Reading a minibinder's interface with a Clostridium phosphatase

A tryptophan, with its broad indole ring, is the most distinctive residue of this site on the low molecular weight protein-tyrosine-phosphatase from Clostridium. A phenylalanine follows it in the same helix, and nearby loops carry acidic and small polar side chains. The binder is a helical miniprotein of 79 residues. Every structure and outcome here is computed, and none comes from a binding measurement.

Target sequence: MVRVLFVCLGNICRSPMAEFLLKHLAKERGCDDQLIIDSAATSREEIGNPVHSGTVKKLAELHISCAGKRAAHITQCNWESYDYLLGMETSNLNNMTRILREADTKKMRRLLDFTKRPRDIADPWFTGDFEVTYNDIMEGCLAFLDDLEAKGLIQYKRKVQK

Starting binder sequence: MRFKSPEKERLFFEAYRELRKSFGEEAAREALREFEKDPDEGSLNAARFFFRIGRDNWDKVSQKFRKAAYLLLKRTLEQ

Co-folded model of the target and the binder:
Amino acid sequence: MVRVLFVCLGNICRSPMAEFLLKHLAKERGCDDQLIIDSAATSREEIGNPVHSGTVKKLAELHISCAGKRAAHITQCNWESYDYLLGMETSNLNNMTRILREADTKKMRRLLDFTKRPRDIADPWFTGDFEVTYNDIMEGCLAFLDDLEAKGLIQYKRKVQK
Amino acid sequence: MRFKSPEKERLFFEAYRELRKSFGEEAAREALREFEKDPDEGSLNAARFFFRIGRDNWDKVSQKFRKAAYLLLKRTLEQ
């Protein structure tokens, strides 16, 4: 069982998008029973609020529901139980180490560090562009899932086209 | 109103002006009231208010507003 926590500033735009995209991809590959996937915020400003309408709209275009998701702070999660704490950007990692008083950053990586071009994922709250953010998150989720499979941490069970 | 840095002051008033343009004087004055609720946390209170407005009115708020609100929040949380 691999436990993954996606982290961003508010837990309404980027990290919920990553959470639900990875859940969807895991289901398509038949490995969703091998993963626990959630998301949280490094700030308290949006706690209790629903996913941002821009992310809801983008997920709905892909037929992915995020119904019921509410923003939660990382300290309200059992963060120590997770194998991966995946930030959207470098500042998320810096904020996690400060907030959790955790100097060991082995679990803490950016989502796009799993890709061939490591980089930050822009906050669509700032850019206004949910499509660019989606493309980055999808790239990261695909690379992350393949990395887990290549390391033998998960096994794809649904790959046969009929 | 007391700001802990010139940058936070600039960002607050940039967001304030954009809010006034889009929603009028009373909406903008509410940002001032949020700031004054706690002078030591005024920029954070204002940033929270701006984020709520932007979230609830995403299609109506300007890009300048979103950028100023975002930067104000990020600066206050990183200090």

The first design makes the edit Q63->T in the binder's fourth helix, and in silico it looks like an upgrade. The starting binder has no reliable docked position, and T63 forms no lasting contact with the target, so contacts do not explain the gain. This design becomes the current lead.

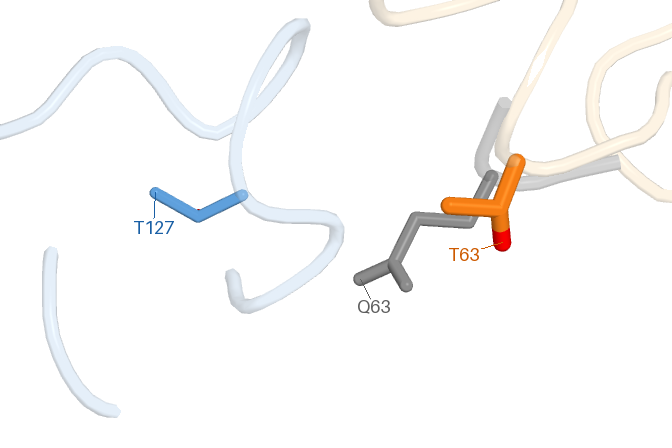
Q63->T near target T127, with the old side chain in gray, the new one in orange and target residues in blue. Throughout, dashed lines are the polar contacts of just the one model drawn; the discussion ignores those that don't recur across predictions.

With R66->L, in the same helix, affinity is estimated to be far below the current lead's. Arginine lies against target W125 and hydrogen-bonds to the backbone of target W125 and F126. Leucine's side chain cannot donate such bonds, which may be why the model no longer settles on a pose.

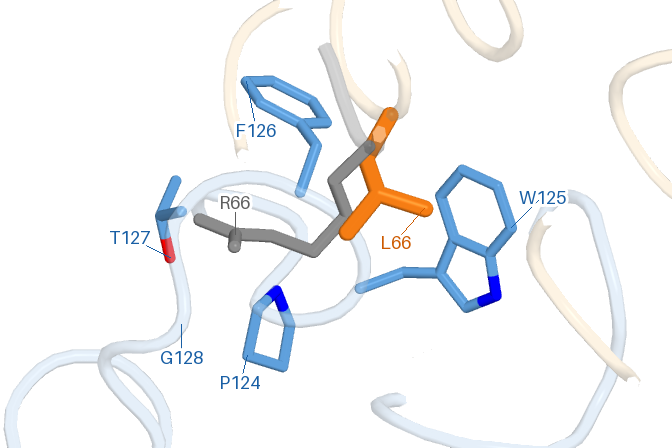
R66->L beside target P124 through G128.

G54->A, in the third helix, loosens the predicted hold. Glycine only grazes target W125, whereas alanine presses on it. Binder F51 gains contact with target E46, but binder W58 leaves target F130 and binder R66 loses its bond to the W125 backbone. Even a methyl group may crowd this spot, and glycine stays.

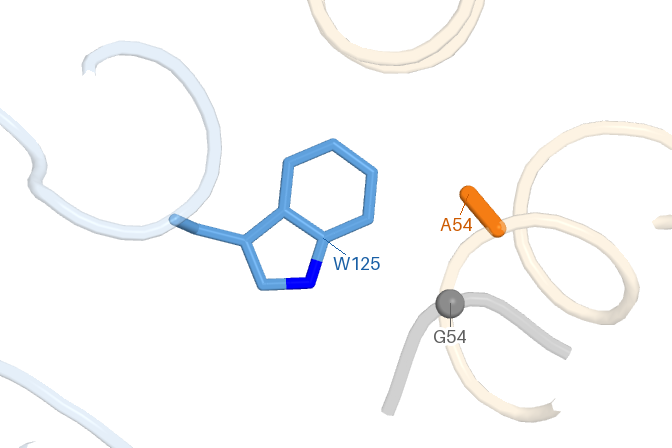
G54->A beside target W125.

With F51->Y, also in the third helix, predicted affinity rises. Phenylalanine rests on target W125. Tyrosine keeps that contact, extends to target E45 and E46, and hydrogen-bonds to E46 and W125. A ring tipped with a hydroxyl seems well suited to a place where aromatic and acidic residues meet. Y51 joins T63 in the current lead.

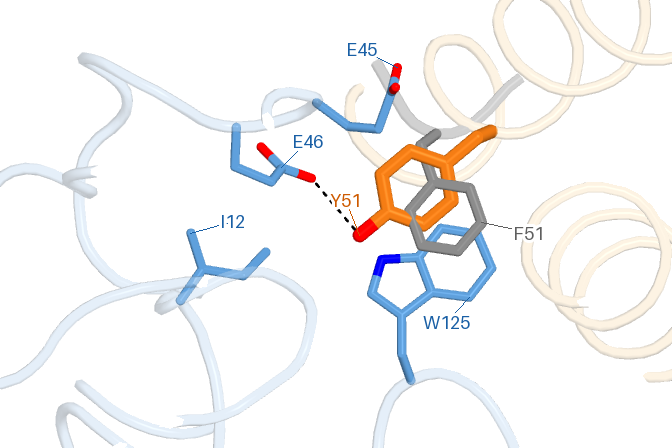
F51->Y among target I12, E45, E46 and W125.

The computed outcome for R48->K, L77->Y and E78->Y together is a loss. In the third helix, K48 still touches target E45 but lacks arginine's salt bridge. In the binder's tail, Y77 turns a glancing contact into packing on target S43 and a bond to the R44 backbone. Y78 trades a hydrogen bond to target N95 for bonds to T42 and S43 and packing on T42, N95 and I99. Elsewhere, binder Y70 gains a bond to target E89, while binder Y51 loses its bond to target W125 and binder L71 leaves target F126. Those losses may outweigh the new contacts, but no single edit can be blamed.

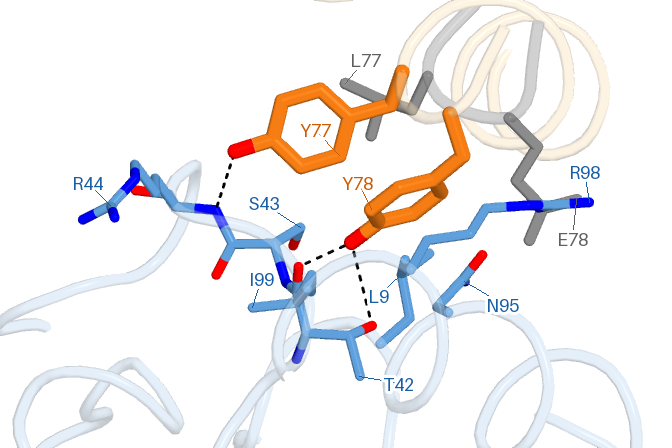
L77->Y and E78->Y near target T42, S43, R44, N95 and I99.

Checked in silico, R55->F looks like a severe downgrade. From the third helix, arginine packs against target E46 and forms a salt bridge with it. Phenylalanine offers the carboxylate no partner, and no dependable pose emerges.

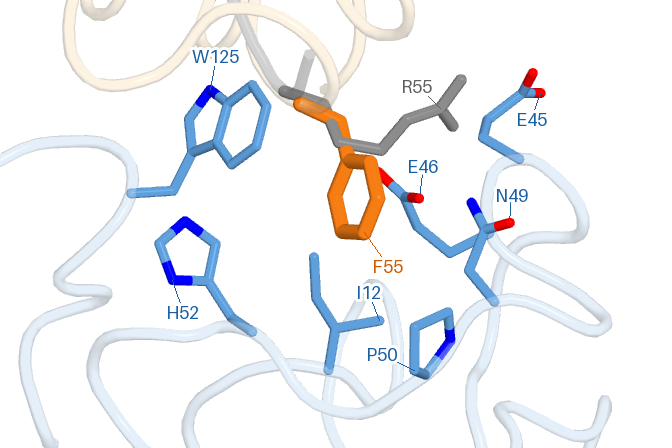
R55->F near target E45, E46, N49 and W125.

The R55->K variant's affinity is estimated to be much lower than the current lead's. Lysine preserves the charge that faces target E46, yet the binder's placement becomes uncertain. Arginine's longer reach and flat, hydrogen-bonding guanidinium group probably matter as well.

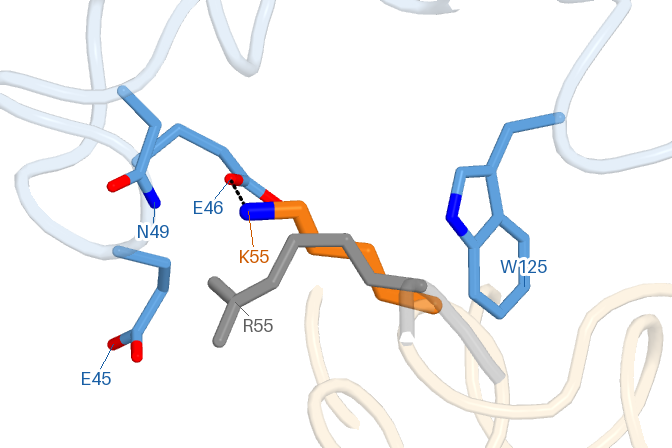
R55->K near target E45, E46, N49 and W125.

Combining K67->R and K74->L in the fourth helix with L77->V gives a looser modelled hold. R67 lies on target F126 as lysine did. L74 exchanges a salt bridge with target E89 for packing on S91, and V77 rests on target S43 while its backbone bonds to R98. Binder R66 gains contact with target F126, and binder Y70 swaps its bond to target D123 for bonds to R14 and E89. Binder Y51 again loses its bond to target W125, and binder L71 its contact with F126. The edits' separate effects are unresolved.

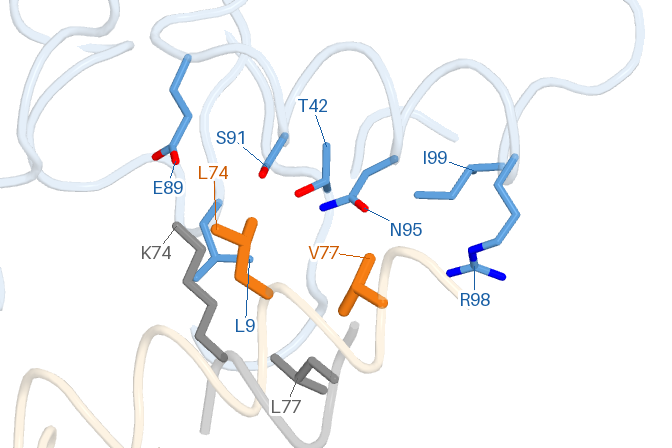
K74->L and L77->V near target E89, S91, N95 and R98.

With L71->I, predicted affinity falls sharply. Leucine, in the fourth helix, leans on target F126, while the isoleucine variant cannot be docked with confidence. Isoleucine branches closer to the backbone, which may disturb the helix or its fit against the ring.

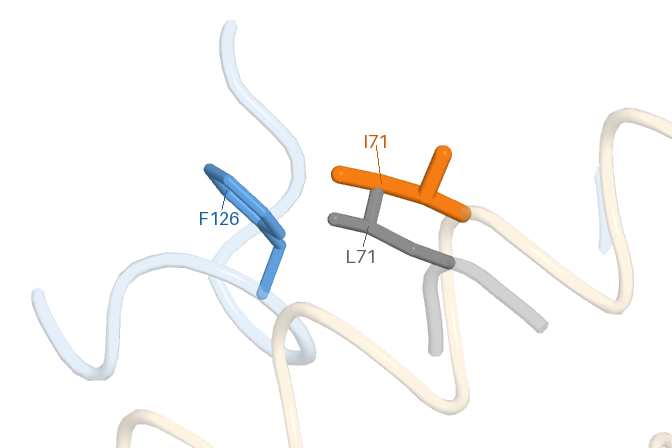
L71->I beside target F126.

The predicted outcome for R55->I is a heavy loss. A short, branched hydrocarbon cannot reproduce the salt bridge to target E46, and the binder finds no clear position.

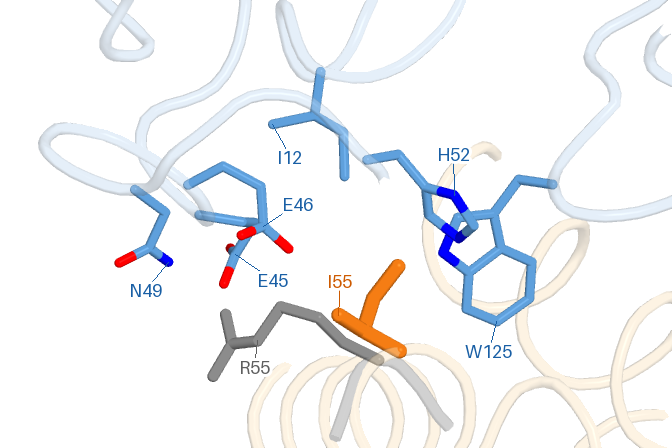
R55->I near target E45, E46, N49 and W125.

R55->L looks like a major downgrade in the calculation, again without a trustworthy pose. Leucine suits helices better than isoleucine does, so the likelier problem is the missing arginine pairing with target E46.

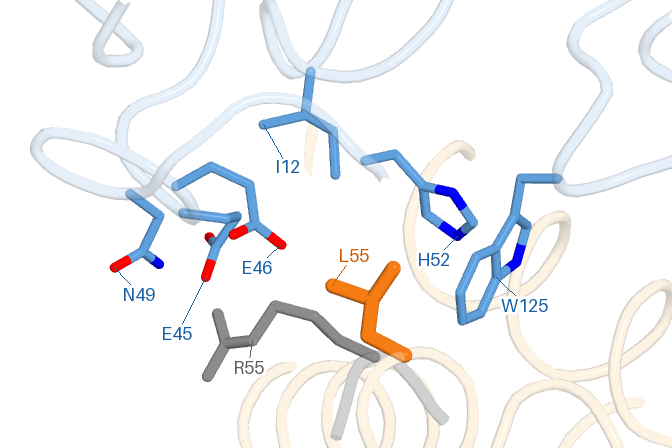
R55->L near target E45, E46, N49 and W125.

For L73->K, in the fourth helix, estimated affinity is far below the current lead's. Leucine packs against target E45. Lysine might seem a natural partner for that glutamate, but it leaves the pose undefined, suggesting that nonpolar fit matters more here than opposite charge.

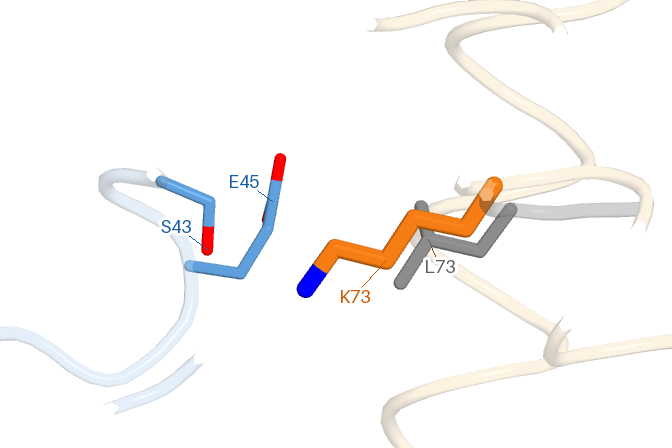
L73->K beside target S43 and E45.

Y51->P makes the predicted hold much looser, with no stable placement. Proline removes the ring and hydroxyl that engage target E45, E46 and W125, and it may also distort the third helix.

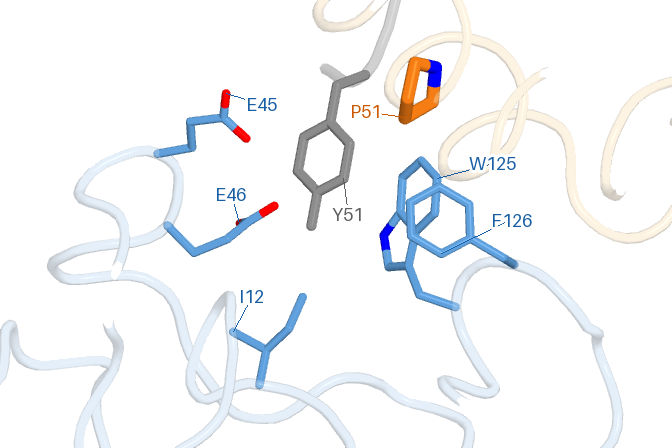
Y51->P among target I12, E45, E46, W125 and F126.

With R66->A, L77->R and E78->P together, computed affinity drops steeply. In the current lead, R66 lies on target W125, L77 brushes target S43, E45 and R98, and E78 bonds to target N95. The variant yields no convincing complex. Losing R66 could be enough, given the leucine result, but the tail edits may contribute.

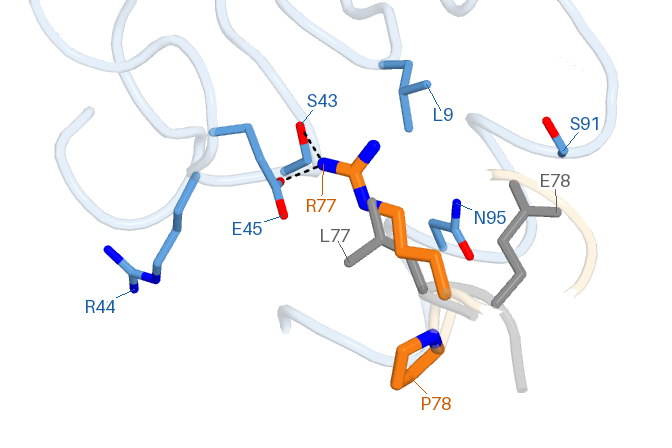
L77->R and E78->P near target S43, R44, E45 and N95.

The modelled outcome for G54->K, K67->I and L77->A is a large loss, and the docking is unresolved. Lysine adds bulk where glycine skims target W125, isoleucine replaces the long chain lying on target F126, and alanine shortens a lightly engaged tail residue. Crowding at binder position 54 would fit the earlier alanine result, although this design does not isolate it.

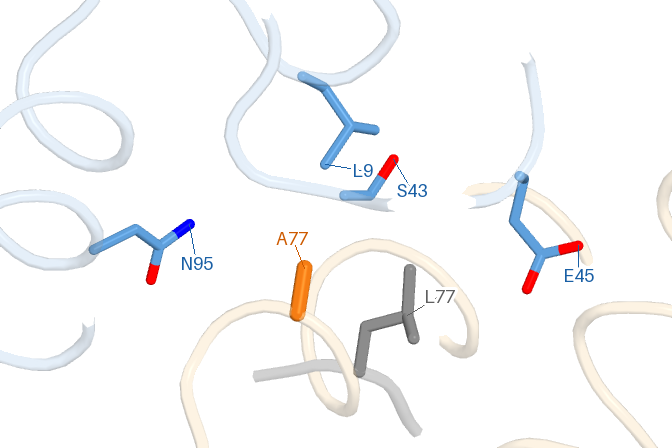
L77->A near target L9, S43, E45 and N95.

In silico, R66->K looks like a steep downgrade. Lysine retains the charge but gives no reliable pose. As with leucine, the likely deficit is the guanidinium group, which can both lie against an aromatic ring such as target W125 and bond to backbone carbonyls.

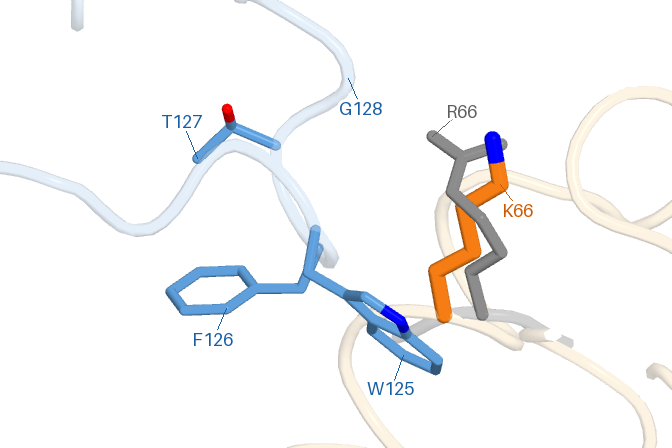
R66->K beside target W125 through G128.

With S22->A, K74->D and L77->V, affinity is estimated to be far higher than the current lead's. Binder position 22, in the first helix, has no persistent target contact before or after. D74 gives up lysine's salt bridge to target E89, packs on target L9 and hydrogen-bonds to S91 and N95, also reaching N95 through its own backbone. V77 nestles against target T42, S43 and N95. Binder W58 shifts from target H52 to G128 and bonds to the W125 backbone, and binder R66 gains contact with target F126. Binder Y70's bond to target D123 and binder L71's contact with F126 are lost. A short acceptor plausibly suits the serine and asparagine donors, but no edit earns the credit alone, and V77 also appeared in a weaker design. All three are carried forward.

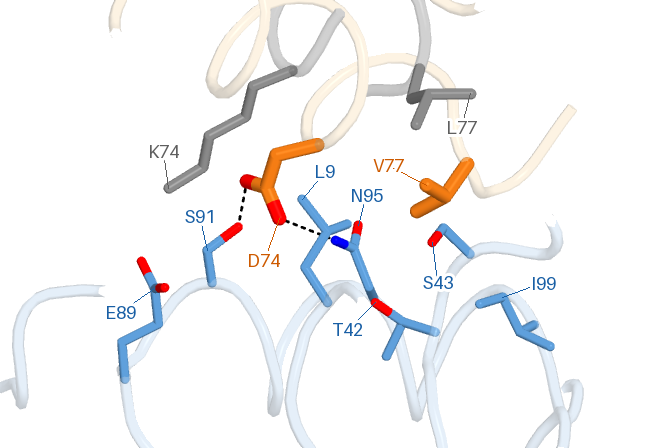
K74->D and L77->V among target L9, T42, S43, E89, S91 and N95.

This design is the best overall. It carries S22->A, F51->Y, Q63->T, K74->D and L77->V, has a confidently modelled interface, and is predicted to bind far better than the starting binder.

Final binder sequence: MRFKSPEKERLFFEAYRELRKAFGEEAAREALREFEKDPDEGSLNAARFFYRIGRDNWDKVSTKFRKAAYLLLDRTVEQ

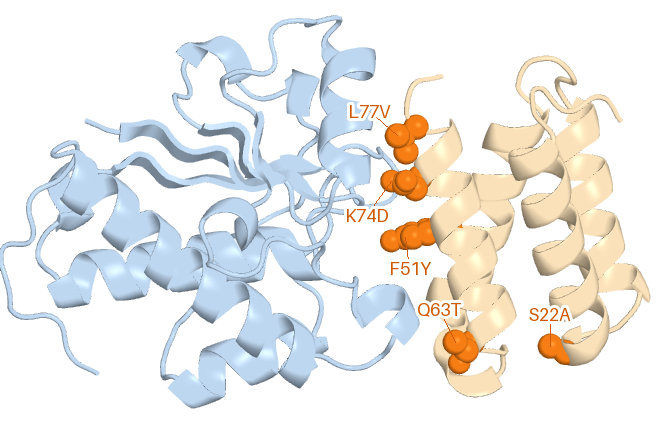
The whole final complex, with the target in pale blue, the binder in pale orange and the side chains that differ from the start as orange spheres.

Around target W125, F126, E45 and E46, the predictions favor tyrosine at binder position 51, arginines at 55 and 66, glycine at 54 and leucines at 71 and 73, although L71 no longer packs on F126 in the final model. Binder R48 pairs with target E45, and binder W58 and K67 line the stretch from target W125 to G128. Binder Y70, never edited, packs on target L9, D123, W125 and F126 and bonds to R14 and E89.

Toward target S91 and N95, the predictions favor binder D74 and V77, tested as a group with A22, while binder E78 forms a salt bridge with target R98. They also favor T63, for reasons the contacts leave open. They argue against proline at binder position 51, added bulk at 54, isoleucine at 71, lysine at 73, and either lysine or a hydrophobic residue in place of R55 or R66.